Side-chain replacements in a minibinder against uridine phosphorylase

The target is uridine phosphorylase from unclassified Lachnospiraceae.

Target sequence: MDWLFANDVEVLLCCGCCGVLADIPAGDVIIPTRALRGEGASYQYLPPGRYVELHQQPIQIFKDVLEECKISYMECTTWSTDCFYRETKDMVAHRIKQGCLAVEMECSTMAAVAQFRGKIFGQLLYSGDILVGTQDYDDRNWFSNKSARERLFQITVKALIRFSEADKISEE

Starting binder sequence: GFVRRVKRGDDSFIVFDFGTQFIFAYLKNASDEKAAEIRRFLAEMAAQSGDDDDDEEDEELLAIVERVLRQ

Predicted complex (target, then binder):
Amino acid sequence: MDWLFANDVEVLLCCGCCGVLADIPAGDVIIPTRALRGEGASYQYLPPGRYVELHQQPIQIFKDVLEECKISYMECTTWSTDCFYRETKDMVAHRIKQGCLAVEMECSTMAAVAQFRGKIFGQLLYSGDILVGTQDYDDRNWFSNKSARERLFQITVKALIRFSEADKISEE
Amino acid sequence: GFVRRVKRGDDSFIVFDFGTQFIFAYLKNASDEKAAEIRRFLAEMAAQSGDDDDDEEDEELLAIVERVLRQ
Repeated sequence: MDWLFANDVEVLLCCGCCGVLADIPAGDVIIPTRALRGEGASYQYLPPGRYVELHQQPIQIFKDVLEECKISYMECTTWSTDCFYRETKDMVAHRIKQGCLAVEMECSTMAAVAQFRGKIFGQLLYSGDILVGTQDYDDRNWFSNKSARERLFQITVKALIRFSEADKISEE
Repeated sequence: GFVRRVKRGDDSFIVFDFGTQFIFAYLKNASDEKAAEIRRFLAEMAAQSGDDDDDEEDEELLAIVERVLRQ
């Protein structure tokens, strides 16, 4: 990721599946607004701290696109973990108290690298079928939610077009 | 995994998969040579991941990207 920002990439938008820490319907759209740094890589790029705040511009663009498409969504704190399948009930309870709704493996690191390089990162997630903290190892179903994945793909592309159009206006 | 460049006017986007996520890189004013370099770098990383991507699903997702860009 760092290589991309060092090589003329100004904006990265990311979309994909997350686990959830609350009982919410599978396939719901989630916009992370900050990420709990449950990994080591972000500390190579930003000073110590529990969270990385995501850039507001991608968040607002995602919200605008979703509202135009009449798709409901929620904003959240996500837990970015380096050990996704090792969560215990005690860890999950602690992360809920810290305000986390979603869990994934990339958000805090990607946001930290972008901030270190003065670049832009945003992320869009859909909820999987599985509440994190279960011992169920076979979770392929949340990767196979085709309609939610296609929806996020469409929204993310529309968001990219908005960034492209905003850049051209600002250059004039 | 897949790595694809998609053009819209003078701008380029590179779409690739990384783990359970898809990443869209906006390339403002990048030359064709730079975009090809970035695409090769990402293809090498995707080959190293070894995660289960279905090539047919990847082509369906790419078709969505191209359809939206035509609108």

All structures and changes in binding described here come from computation, not measurement.

Step 1. With F16L+L27V+F41G, the binder scores below the starting sequence, which remains the working design. On the binder's third strand, V27 keeps the leucine's contact with target V9. L16 and G41, however, only graze target L4 and W3, where the phenylalanines rested. Losing that hydrophobic cover is a plausible cost, though no replacement is tested alone.

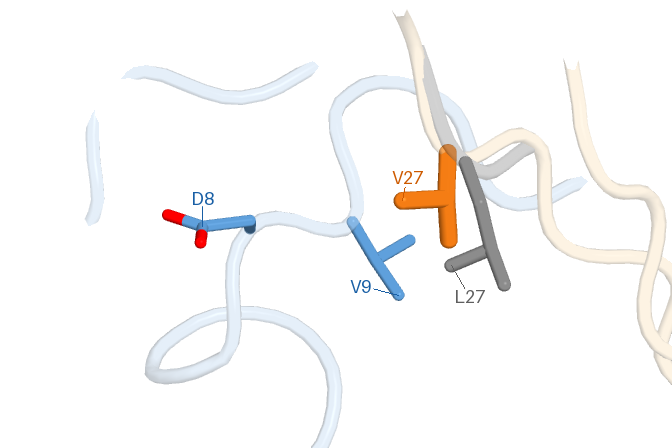
L27V is shown beside target D8 and V9, with the old side chain gray, the new one orange and target residues blue. Throughout, dashed lines are the polar contacts of just the one model drawn; the text goes by what most predictions agree on, which may be fewer bonds.

Step 2. F2M+F24N+K34Q makes predicted binding far weaker and is dropped. In the working design, F24 pairs its backbone with target L13 and lays its ring against target F153, T156, V157 and L160, while binder K34 hydrogen-bonds to target N7. The variant cannot be placed reliably, so a mismatch between polar asparagine and that largely nonpolar patch is only an inference.

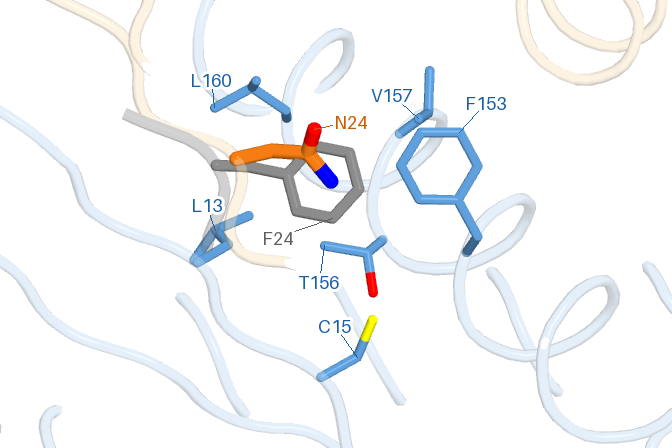
F24N is shown with target L13, F153, T156, V157 and L160.

Step 3. V15I+E57D+I64V scores about level with the working design and is not adopted. Binder I15 still meets target F153, and D57 keeps the salt bridge to target R149 while adding one to K146. Binder V64 trades target E150 for F153. These conservative replacements seem to preserve each site's chemistry.

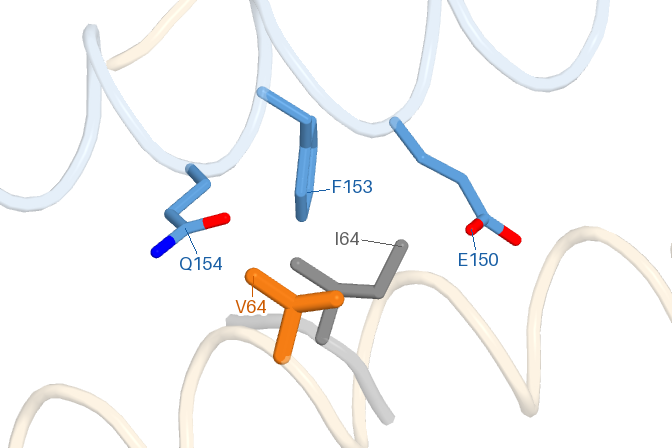
I64V appears beside target E150, F153 and Q154.

Step 4. D11Y+F18L+F24L comes out behind in the prediction and is set aside. Binder Y11 keeps a hydrogen bond to target S164 but lacks the charge to bridge to K168, and binder R8 loses its salt bridge with target E165. Binder L24 no longer reaches target F153, and L18 has no lasting contact. The missing charge pairs may contribute.

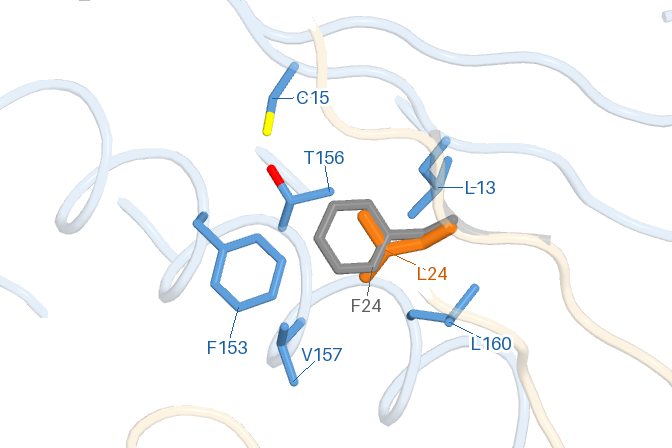
F24L is drawn with target L13, F153, T156, V157 and L160.

Step 5. Predicted binding is weaker with Y26H+L42Y+I64V, so the working design stands. The shorter H26 loses the tyrosine's hydrogen bond to target D167 and its backbone pairing with target E10. Binder Y42 gains a hydrogen bond to the backbone of target M1, and V64 keeps the same partners. The losses at binder position 26 may outweigh that gain.

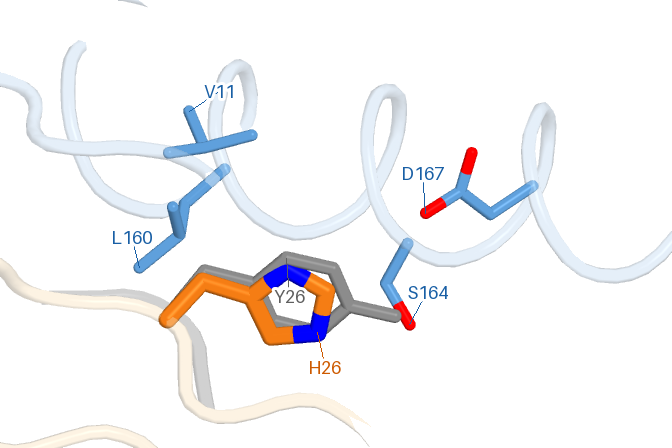
Y26H is shown among target V11, L160, S164 and D167.

Step 6. F13Y+F16R+E57F scores below the working design and is discarded. Binder R16 gives up the hydrophobic contact with target L4, and F57 lies against target K146, R149 and E150 without the glutamate's salt bridge. A new hydrogen bond from binder Y13 to target S164 apparently does not compensate.

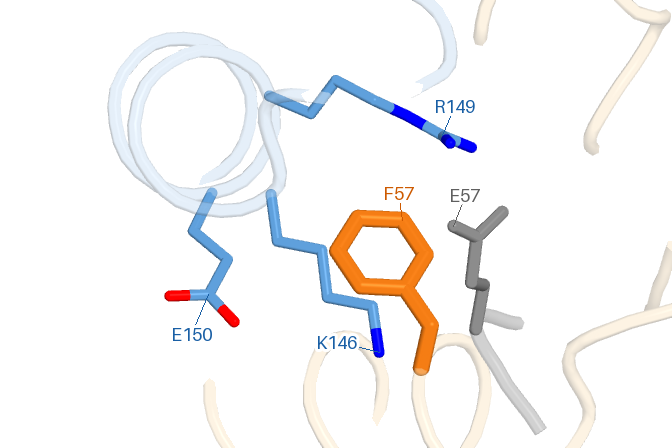
E57F appears with target K146, R149 and E150.

Step 7. F13M+F22L+E60L falls behind in the prediction and is not kept. Binder M13 still touches target L160. Binder L22 retains its backbone bond to target C15 but no longer reaches R149, while L60 forfeits the salt bridge to target K146. Removing a negative charge near target E150 might help, but evidently not enough.

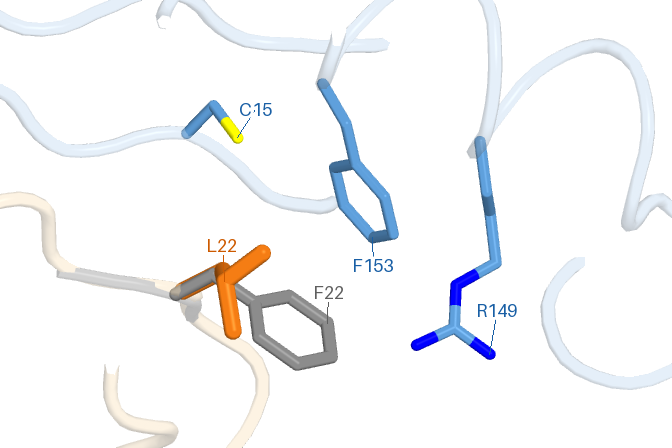
F22L is shown beside target C15, R149 and F153.

Step 8. F18N+T20E+I64V leaves predicted binding about the same, and the working design stays. Binder N18 gains a hydrogen bond to target E106, which E20 only brushes, and V64 still meets target E150 and Q154. Elsewhere, binder F16 loses target L4 and binder Y26 loses its backbone bond to target E10, so gains and losses may cancel.

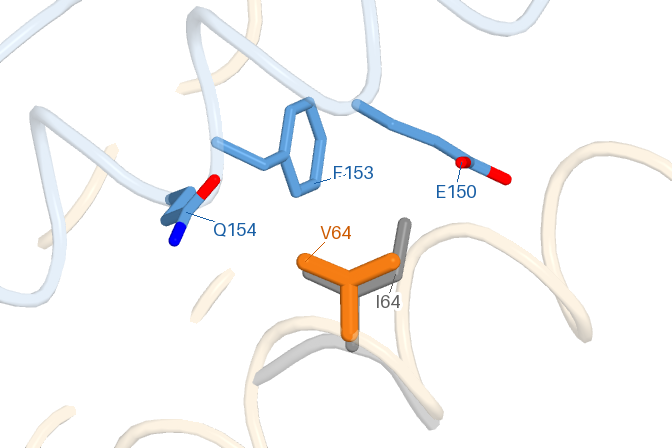
I64V is drawn with target E150, F153 and Q154.

Step 9. R8N+F24V+E57D scores below the working design and is dropped. Short, neutral N8 loses the arginine's salt bridge to target E165 and its contact with I161. Binder V24 keeps its backbone pairing, but its side chain meets only target L160, and D57 bridges to target K146 in place of R149. The loss of binder R8 is one possible cause.

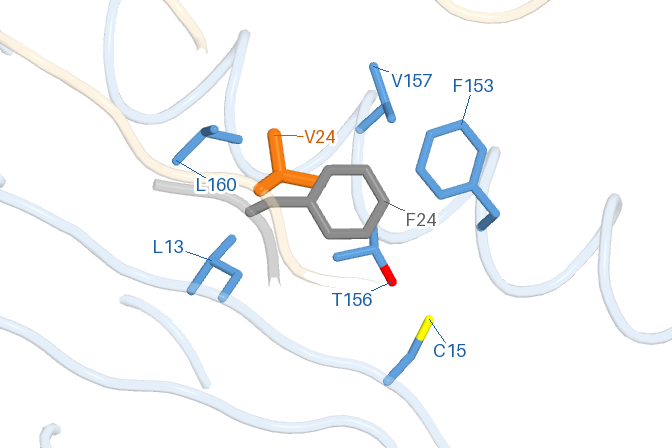
F24V appears with target L13, F153, T156, V157 and L160.

Step 10. With F18K+L27E+L69K, predicted binding is far weaker, and nothing carries forward. The binder's original L27 rests against target V9, and its L69 against target V157 and I161. The variant yields no dependable complex to inspect, but putting charges against these hydrophobic surfaces is probably costly.

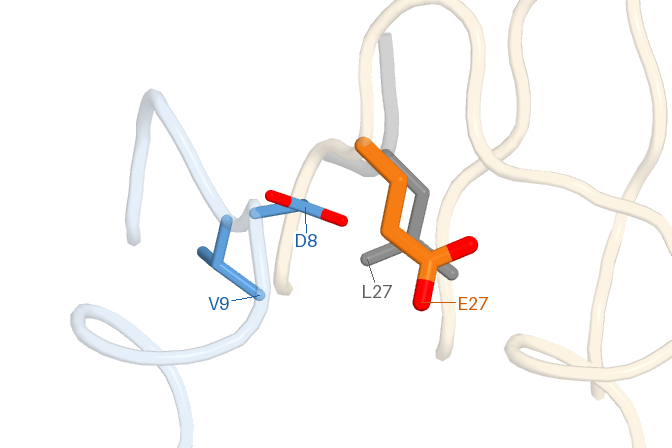
L27E is shown beside target D8 and V9.

Step 11. Q21M+F41Y+E60A comes out roughly even in the prediction and is not taken up. Binder M21 stays against target C14 and E106 but loses the hydrogen bonds to G16, C17 and Q123. Binder Y41 still covers target W3. A60 gives up the salt bridge to target K146, while a new one between binder D17 and target R149 may offset some of the losses.

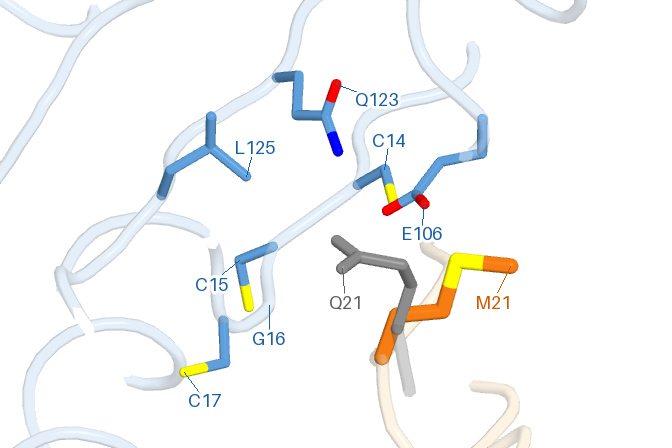
Q21M is drawn among target C14, G16, C17, E106 and Q123.

Step 12. F2E+I38V+E57K weakens predicted binding and is set aside. Binder V38 still meets target W3, but E2 loses the light contact with target F153. Binder K57 puts a positive charge where glutamate paired with target R149, a likely mismatch beside an arginine.

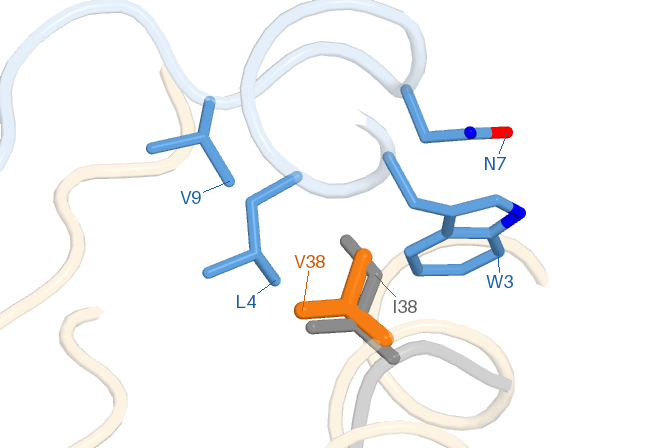
I38V appears with target W3, L4, N7 and V9.

Step 13. F13L+I64L+V65Q scores far below the working design and is discarded. Beforehand, binder F13 contacts target L160, I64 contacts target E150 and Q154, and V65 contacts target F153 and V157. The variant's placement is too uncertain to give new contacts. Polar glutamine facing a hydrophobic stretch of helix is a reasonable suspect.

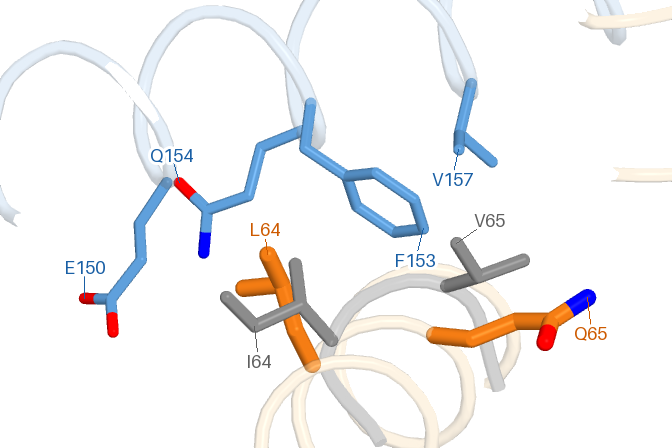
I64L+V65Q is shown with target E150, F153, Q154 and V157.

Step 14. F22Y+I38V+F41Y comes out ahead in the prediction and becomes the working design. Binder Y22 keeps its backbone bond to target C15 and its contact with F153, though not with R149. Binder V38 and Y41 both remain against target W3. The tyrosines preserve the rings and add hydroxyl groups, but the contacts do not explain the gain.

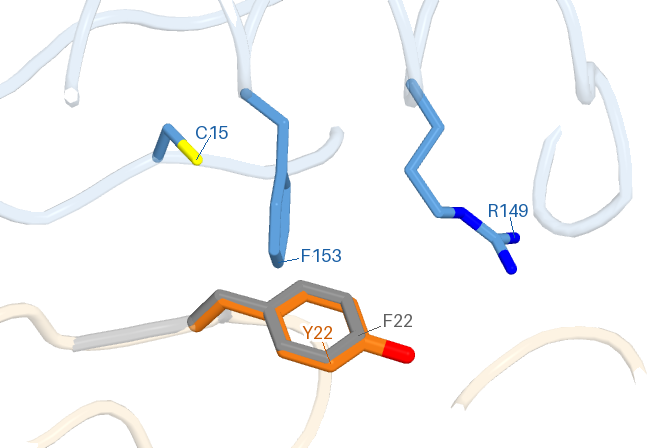
F22Y is drawn beside target C15, R149 and F153.

Step 15. Predicted binding is far stronger with T20G+F24A+D58N, and all three join the working design. Binder A24 keeps the backbone bond to target L13 while shedding the ring's contacts. Binder G20 loses the threonine's contact with target F143, and position 58 has no stable partner before or after. Meanwhile binder Y22 gains a hydrogen bond to target R149 and settles against C15. A smaller side chain and a more flexible loop may let the strand seat differently. Yet the other reductions at binder position 24 occur in losing combinations, so alanine alone cannot be credited.

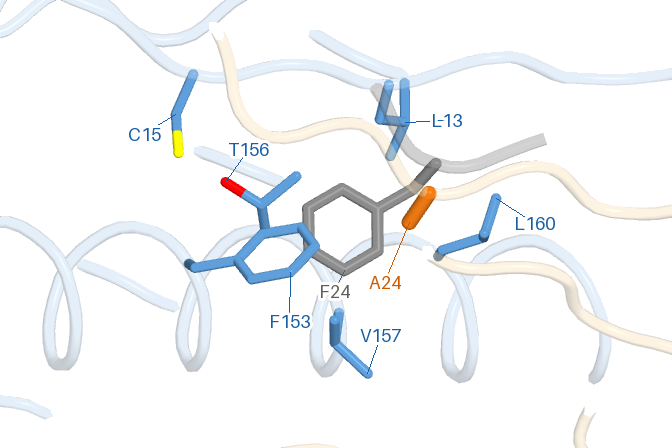
F24A appears with target L13, C15, F153, T156, V157 and L160.

Step 16. A25L+K28P+R67E comes out far behind in the prediction and is dropped. Binder P28 loses the lysine's salt bridges to target D167 and E171, and proline may also constrain the loop. Binder L25 reaches target L4 and L12 as well as V9, but the added bulk could crowd the strand. Binder position 67 has no lasting target contact in either form.

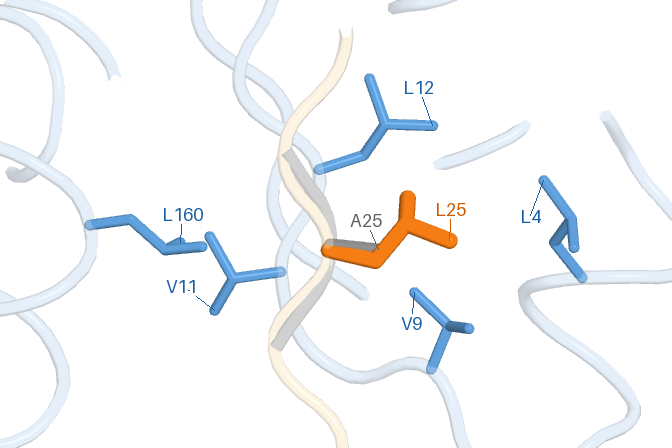
A25L is shown among target L4, V9, V11, L12 and L160.

The best design overall carries T20G+F22Y+F24A+I38V+F41Y+D58N. It scores far above the start, and its interface is predicted with confidence.

Final binder sequence: GFVRRVKRGDDSFIVFDFGGQYIAAYLKNASDEKAAEVRRYLAEMAAQSGDDDDDEENEELLAIVERVLRQ

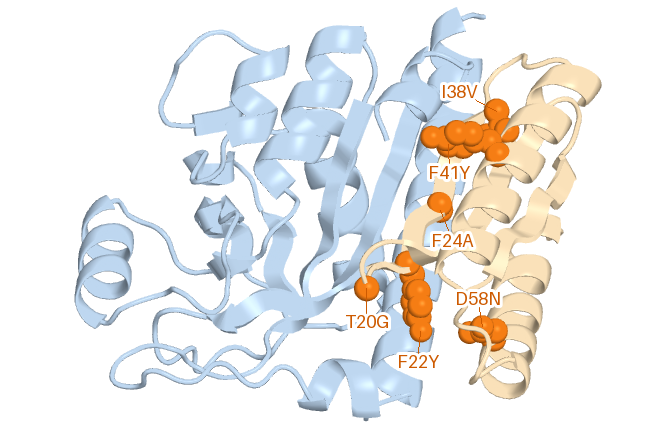
The final complex shows the target in pale blue and the binder in pale orange, with side chains that differ from the start as orange spheres.

For this target, the predictions favor a binder strand that pairs through the backbone at positions 22, 24 and 26 with target C15, L13, V11 and E10. The favored combination has tyrosine at 22 reaching target R149 and F153, alanines at 24 and 25, tyrosine at 26, and glycine in the preceding loop at 20.

Around that strand, they favor hydrophobic or aromatic side chains. Binder positions 16, 38, 41 and 42 cover target W3 and L4, and position 27 meets target V9. Binder positions 13, 15, 61, 65 and 69 line the target helix bearing F153, V157, L160 and I161. Complementary charges border these patches: binder R8 with target E165, binder D11 with target K168, binder K28 with target D167 and E171, and binder E57 and E60 with target R149 and K146.

Because the replacements come in groups, lessons about single positions remain inferences. The predictions generally disfavor polar or charged side chains at binder positions 16, 24, 27, 65 and 69, loss of the acid at 57 or the ring at 41, and a bulky residue at 25 combined with proline at 28.